# Substitutions in an antibody Fv against a Pseudoxanthomonas NtrC family response regulator

The target is a DNA-binding NtrC family response regulator from Pseudoxanthomonas, possibly just one domain of it.

Target sequence: MEKVRRVLFVEDEPDIAEVVADALSSEGFEVCVAANGRDALELLHTGIPFDSVITDVSMPDGVSGIDVAHEAARLNPAAKIIVASGHQLGHLPQLPERFEFIPKPYRLMGLLNAIS

Starting Fv, with heavy (H:) and light (L:) chains each numbered sequentially: VH: QVQLVQSGAEVKKPGASVKVSCKASGYTFDDYALHWVRQAPGQGLEWMGTIGPGEDNINYAQKFQGRVSMTRDTSTSTVYMELSSLRYEDTAVYYCARLTFVKPTPVRRLPSFILDYWGQGTLVTVSS VL: QSVLTQPASVSGSPGQSITISCTGTSSDIGRYDGVSWYQQHPGKAPKLMIYEVSKRRSGVSSRFSGSKSGNTASLTISGLQAEDEADYYCFSLDRNDIVVFGGGTKLTVL

Folding the sequences together gives this model.
């Protein structure tokens, strides 16, 4: 039986979400896109396991990408957690070392390498 | 071939507990969540909770909070649902069902979730 | 726990078309495009028929179709046959309660 590789991709900009999700799908990932942190938390709470979570820090609904990252890590301690931000790392809340930080703008290939 | 095979029928007295098992085969157990759903005689389907892989990946329906406990055993690919402090109205057929998501088109819409495979059901009768 | 609203029963004659409605709110059907429909014959487990509003599961007759408008999803069965007599349930994600089922509709074929 083949292992399913699921990614939760949290991105509020629809054009970016479409391009990145298509790229992830082409690499064989089963991709679930959430436009904001509240939607991301709802998806995490369905019980479906995500092997990777990619999230933007700042989102419009008051639930930060860091909140999403922490919940994903709680639910699946082995999940790869990638946090993307335009802010320098020093301006972010302290992040666990297991979270991988990617500065925006990121290259698509860089993102794909990070979740591989 | 995906299968969910549940433990056999049970007869219990009020105040007792029952533990129903659901053994999965034909798929990678740790890639999917399982729902527990019950159906009292002549009634509709009632969601009891969901358990997924990972630590504390459990959500109980508010109605059952405090009386239901769900566990997983990855080594045997089995999920358990235990309902305590049984009442006559807990008489029902209890089902496990596999939860999965369907990738939306276009990909940026929220995914749909489905219960694509169901166990055969376990009748629990609460009787004095 | 919320419940999606379905008619308690519907009936039709062989060969006719019938529609079963499933009405929710902006927290479930109005929010998600993932409504699914389940058929349950007496003594049997429910069987997935329609998912993602309108997609048929492999092996399901083209007589079954689904649609959605706003907070209401619909299952339509055309060319009604005796074996279609069963209970039908809709299902959706729900923002507040994780998931929600409809109350169920008994279809009688007269």
């Amino acid at each position: 039986m083949e292992k399913v590789r699921r990614v939760l991709f949290v991105e509020d900009e629809p054009d970016i979400a479409e391009v990145v999700a298509d790229a992830l799908s082409s690499e064989g990932f089963e991709v679930c896109v959430a436009a904001n942190g509240r939607d991301a938390l709802e998806l995490l709470h369905t019980g479906i396991p995500f092997d990777s979570v990619i999230t933007d820090v700042s989102m419009p609904d008051g639930v930060s990408g860091i909140d999403v990252a922490h919940e994903a890590a709680r639910l699946n301690p082995a999940a790869k957690i990638i946090v993307a931000s335009g802010h320098q790392l020093g301006h972010l809340p302290q992040l666990p070392e297991r979270f991988e930080f990617i500065p925006k703008p990121y290259r698509l290939m860089g993102l794909l390498n990070a979740i591989s | 071939q995906v299968q969910l095979v549940q433990s056999g029928a049970e007869v219990k007295k009020p105040g007792a507990s029952v533990k129903v098992s659901c053994k999965a085969s034909g798929y990678t157990f740790d890639d999917y969540a399982l729902h527990w759903v019950r159906q009292a005689p002549g009634q509709g389907l009632e969601w009891m909770g969901t358990i997924g892989p990972g630590e504390d990946n459990i959500n109980y329906a508010q109605k059952f909070q405090g009386r239901v406990s769900m566990t997983r055993d990855t080594s045997t690919s089995t999920v358990y649902m235990e309902l305590s402090s049984l009442r006559y109205e807990d008489t029902a057929v209890y089902y496990c069902a596999r939860l999965t998501f369907v990738k939306p088109t276009p990909v940026r819409r929220l995914p749909s979730f489905i219960l694509d495979y169901w166990g055969q059901g376990t009748l629990v009768t609460v009787s004095s | 726990q919320s419940v999606l609203t379905q008619p308690a029963s519907v009936s039709g004659s062989p060969g006719q078309s019938i529609t079963i409605s499933c009405t929710g709110t902006s927290s479930d059907i109005g929010r998600y495009d993932g409504v699914s429909w389940y058929q349950q014959h007496p003594g049997k487990a429910p069987k997935l028929m329609i998912y993602e509003v309108s997609k048929r599961r492999s092996g399901v007759s083209s007589r079954f179709s689904g649609s959605k408008s706003g907070n209401t999803a619909s299952l339509t069965i055309s060319g009604l046959q005796a074996e279609d007599e069963a209970d039908y349930y809709c299902f959706s994600l729900d923002r507040n309660d994780i998931v929600v089922f409809g109350g169920g509709t008994k279809l009688t074929v007269l």

All structures and outcomes here are computed predictions, and none has been tested experimentally.

## H:D56F

Introducing H:D56F into the binder increases its predicted affinity for the target. This CDR-H2 position only grazes the target's Arg74 and Leu75, whether it holds aspartate or phenylalanine. The gains appear elsewhere: H:His35 and H:Thr50 both hydrogen bond to the backbone of the target's Thr46, which H:Thr50 also packs against. The benefit may therefore come indirectly, from how the binder settles. This variant becomes the working design.

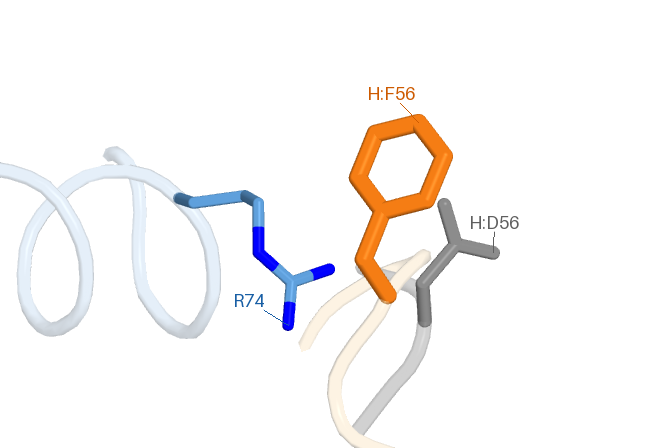
H:D56F near the target's Arg74, with the old side chain in gray, the new one in orange and target residues in blue. These views use one predicted model apiece and draw its polar contacts as dashes; the description keeps to bonds found in a majority of the models.

## H:F101K/H:V107Y

Within the binder, the H:F101K/H:V107Y change sharply decreases predicted affinity, and the model finds no reliable binding pose. In CDR-H3, H:Phe101 lies against the target's Arg6, Glu30, Val31, Cys32 and Ile48, while H:Val107 has no consistent contact. Replacing a well-packed ring with a flexible, charged lysine is the obvious suspect, but the tyrosine could also contribute. Both are dropped.

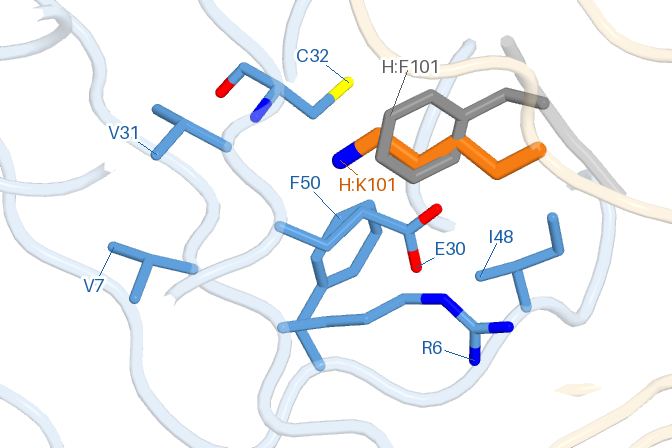
H:F101K, laid onto the earlier pose, with the target's Arg6, Glu30, Val31, Cys32 and Ile48.

## H:F113L/L:V99F

With H:F113L/L:V99F applied, binding is predicted to be enhanced. H:Phe113 in CDR-H3 packs against the target's Leu43, Thr46 and Ile48, which the smaller leucine only brushes. Meanwhile, L:Phe99 in CDR-L3 reaches Thr46, where valine had no stable contact. Moving aromatic bulk between the chains may suit this largely nonpolar patch, though neither substitution can be credited alone. Both join the working design.

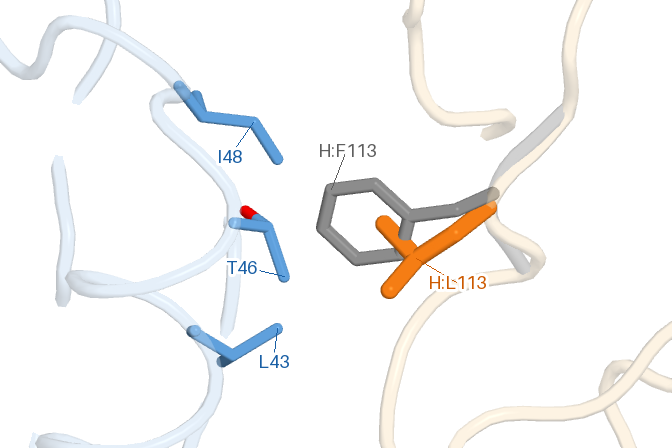
H:F113L beside the target's Leu43, Thr46 and Ile48.

## H:L110P

Variant H:L110P has higher predicted affinity than the working design. Leucine at this CDR-H3 position touches the target's Asp39 and Leu43, and proline keeps only Leu43.

The surrounding loop also shifts. H:Arg109 gains hydrogen bonds to the backbone of the target's Glu11 and Asp12, H:Val107 trades Ala21 for Val33, and H:Pro111 leaves Leu43. Proline restricts the backbone, so it plausibly holds this long loop in a shape that presents the arginine well. It is carried forward.

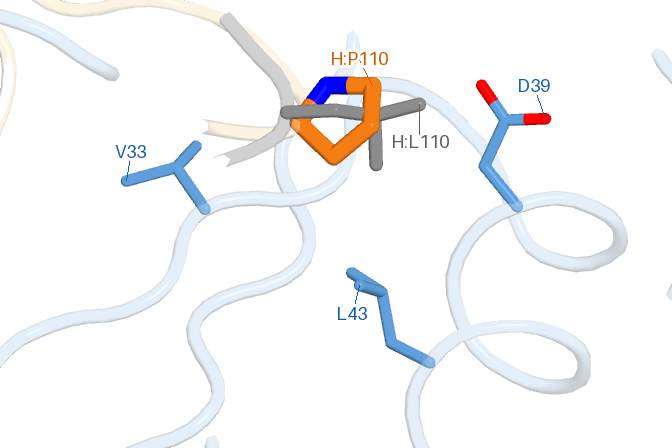
H:L110P with the target's Val33, Asp39 and Leu43.

## H:G54T

With H:G54T in place, the complex is predicted to hold about as well as before. Glycine in CDR-H2 hardly meets the target's Leu75, whereas threonine hydrogen bonds to its backbone, and H:Phe56 now packs on Leu75 and Pro77. However, H:Asn57 switches its backbone partner from the target's Gly47 to Leu44, and H:Asn59 stops packing on His45. The gains and losses seem to cancel, and the working design keeps glycine.

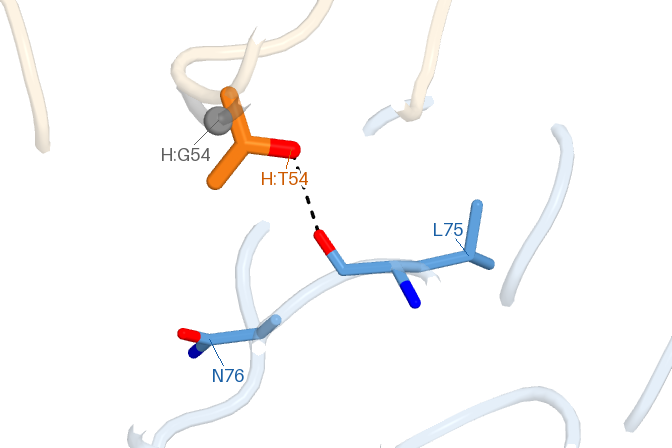
H:G54T next to the target's Leu75 and Asn76.

## H:F56Y/H:N59L

If the binder takes on H:F56Y/H:N59L, its engagement with the target is expected to be severely impaired. Tyrosine, like phenylalanine, only skims the target's Arg74 and Leu75. H:Asn59, also in CDR-H2, packs on His45 and hydrogen bonds to its backbone, but leucine cannot form that bond and makes little contact. H:Arg109 also loses its hold on the target's Asp12 and Pro14. Losing the asparagine's amide is a plausible cause, although it is not tested alone. Neither substitution stays.

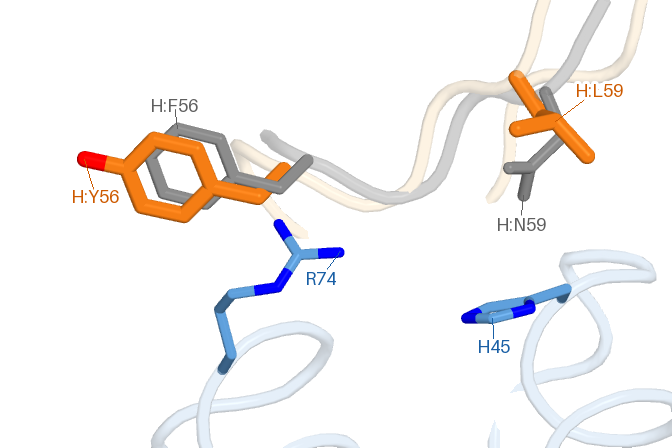
H:F56Y/H:N59L with the target's His45 and Arg74.

## H:D31K

Introducing H:D31K greatly decreases predicted affinity. H:Asp31 in CDR-H1 forms a salt bridge with the target's Lys3 and contacts Val4 and Arg6. Lysine keeps the latter two contacts and pairs with the target's Asp51 instead, but H:His35 and H:Thr50 lose their bonds to Thr46. A positive charge near Lys3 and Arg6 probably fits poorly, and the new salt bridge evidently does not compensate. Aspartate is retained.

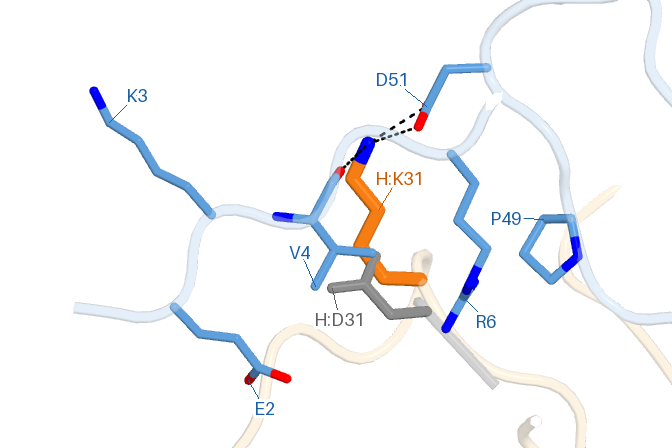
H:D31K among the target's Lys3, Val4, Arg6 and Asp51.

## H:L113W

The H:L113W change markedly decreases the binder's predicted affinity, leaving no dependable pose. In the working design, H:Leu113 rests against the target's Leu43. Phenylalanine fitted here earlier, so an aromatic ring is tolerable, but tryptophan's larger double ring may exceed the space available, especially with L:Phe99 now on the same patch. Leucine stays.

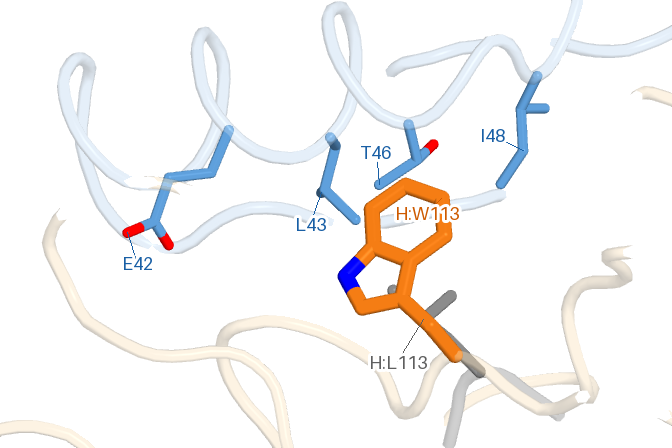
H:L113W, laid onto the earlier pose, with the target's Glu42, Leu43, Thr46 and Ile48.

## L:L93V

With L:L93V applied, binding is predicted to be reduced. L:Leu93 in CDR-L3 has only a marginal contact with the target's Glu42, and the shorter valine has no steady one. CDR-H3 moves too: H:Phe101 loses the target's Val31, and H:Val107 slides from Glu18 and Val33 to Ala21, Ser25 and Val31. Leucine may help support the neighboring loops, and it is kept.

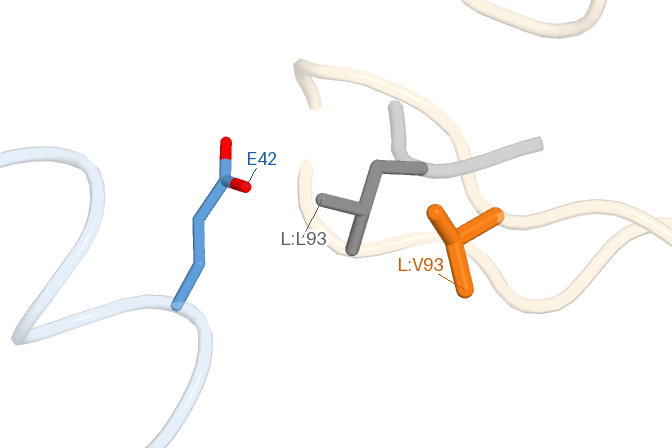
L:L93V near the target's Glu42.

## L:L93F

Variant L:L93F has lower predicted affinity than the working design. Phenylalanine reaches further than leucine and packs against the target's Glu42, Leu43 and Thr46, but L:Arg31 in CDR-L1 loses its salt bridge to Glu42. The extra packing may come at the expense of that charge pair. Since both a smaller and a larger residue fare worse, leucine appears well sized for the spot and remains.

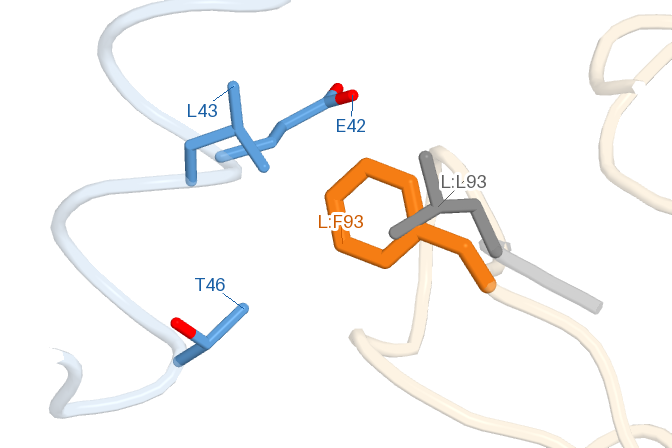
L:L93F with the target's Glu42, Leu43 and Thr46.

## H:Y32D/H:F56I

Owing to H:Y32D/H:F56I, the modelled complex weakens substantially. H:Tyr32 in CDR-H1 lightly touches the target's Val4, Arg6 and Pro49, while aspartate grazes only Pro49. H:Ile56 packs on Leu75 more closely than phenylalanine does, yet H:Asp31 loses Val4 and H:Asn57 loses its bond to the Gly47 backbone. Each loss lies beside one of the substitutions, so either or both could be responsible. The pair is discarded.

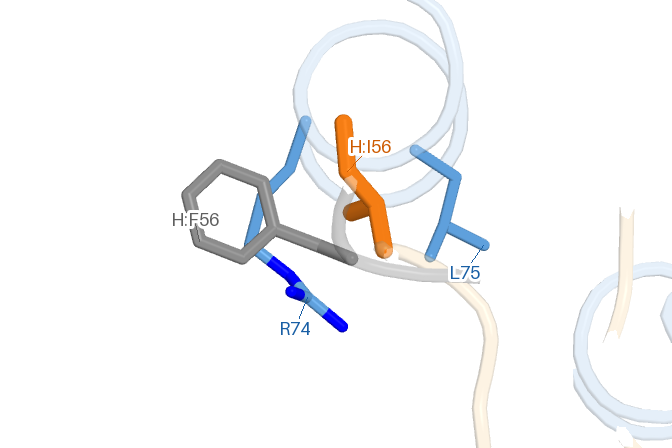
H:F56I beside the target's Arg74 and Leu75.

## H:P53L/H:N59L

If the binder takes on H:P53L/H:N59L, its predicted engagement is heavily impaired. H:Leu53 in CDR-H2 packs on the target's Pro49, as proline does, while H:Leu59 again gives up the hydrogen bond and packing at His45. H:Arg109 loses its backbone bonds to Glu11 and Asp12. Two poor results sharing H:N59L cast suspicion on it, but removing a proline could also loosen the loop. The working design is unchanged.

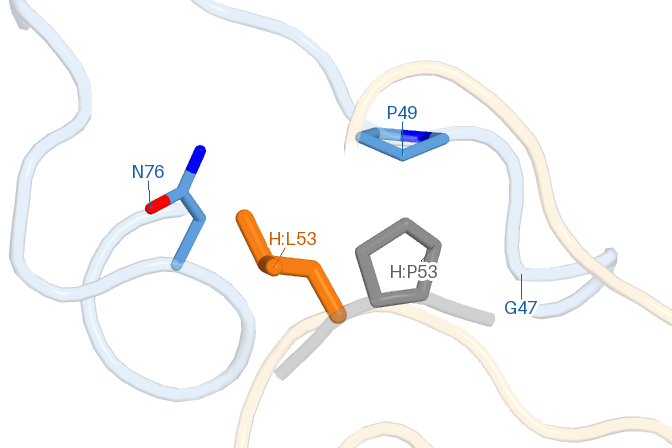
H:P53L with the target's Gly47, Pro49 and Asn76.

## H:Y27V

Introducing H:Y27V causes a large drop in predicted affinity, with no convincing pose for the complex. H:Tyr27 in CDR-H1 makes only glancing contact with the target's Met1, so its contacts do not explain the result. An aromatic residue here often supports the fold of CDR-H1, which valine may fail to do. Tyrosine is retained.

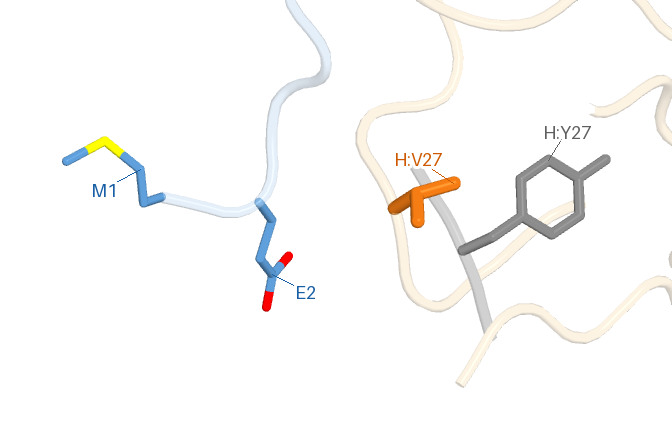
H:Y27V near the target's Met1 and Glu2.

## H:F101W/H:P111R

Within the binder, the H:F101W/H:P111R change strongly decreases predicted affinity. Tryptophan keeps phenylalanine's contacts with the target's Glu30, Val31 and Cys32 but misses Arg6 and Ile48. H:Pro111 packs on Cys32, whereas arginine finds no lasting partner. H:Arg109 again loses its bonds to Glu11 and Asp12. A bulkier ring, a less constrained loop or both may displace CDR-H3. Neither substitution is adopted.

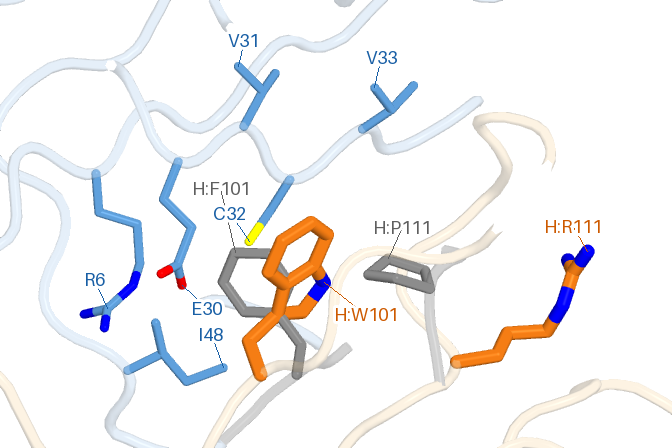
H:F101W/H:P111R with the target's Arg6, Glu30, Val31, Cys32 and Ile48.

## The resulting design

The best design carries H:D56F/H:L110P/H:F113L/L:V99F. It is predicted to bind far better than the starting Fv, and its interface is modelled with confidence.

Final sequence: VH: QVQLVQSGAEVKKPGASVKVSCKASGYTFDDYALHWVRQAPGQGLEWMGTIGPGEFNINYAQKFQGRVSMTRDTSTSTVYMELSSLRYEDTAVYYCARLTFVKPTPVRRPPSLILDYWGQGTLVTVSS VL: QSVLTQPASVSGSPGQSITISCTGTSSDIGRYDGVSWYQQHPGKAPKLMIYEVSKRRSGVSSRFSGSKSGNTASLTISGLQAEDEADYYCFSLDRNDIFVFGGGTKLTVL

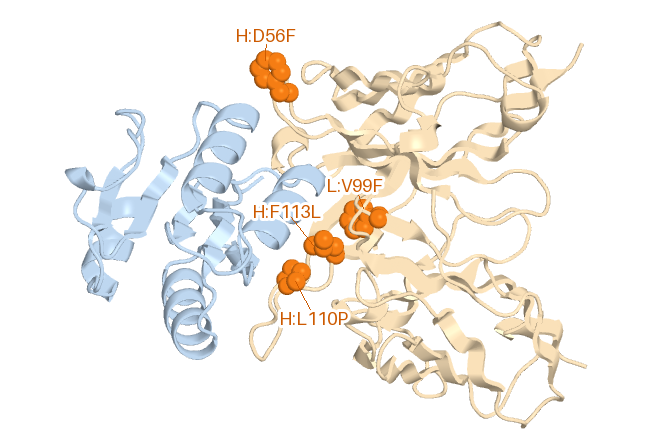
The whole final complex, with the target in pale blue, the binder in pale orange and the side chains that differ from the start as orange spheres.

## What this target wants from a binder

The predictions favor small polar side chains that bond to the target's backbone from His45 to Gly47, supplied by H:His35, H:Thr50, H:Asn57 and H:Asn59. Nonpolar residues cover the adjoining Leu43, Thr46, Ile48 and Pro49, including H:Pro53, H:Leu99, H:Leu113 and L:Phe99. At H:56, phenylalanine is preferred to aspartate despite little direct contact.

In CDR-H3, the favored arrangement puts H:Phe101 against the target's Glu30 to Cys32 strand, with prolines at H:110 and H:111 and H:Arg109 bonded to the Glu11 and Asp12 backbone. Opposite charges pair up elsewhere: H:Asp31 meets the target's Lys3, while L:Arg31 and L:Arg95 meet Asp39 and Glu42.

The predictions argue against lysine at H:31, tryptophan at H:113, valine at H:27 and either valine or phenylalanine at L:93. Replacing H:Asn59 or H:Phe101 also looks risky, though that evidence comes only from paired substitutions. Added contacts are not enough when they displace existing hydrogen bonds or salt bridges.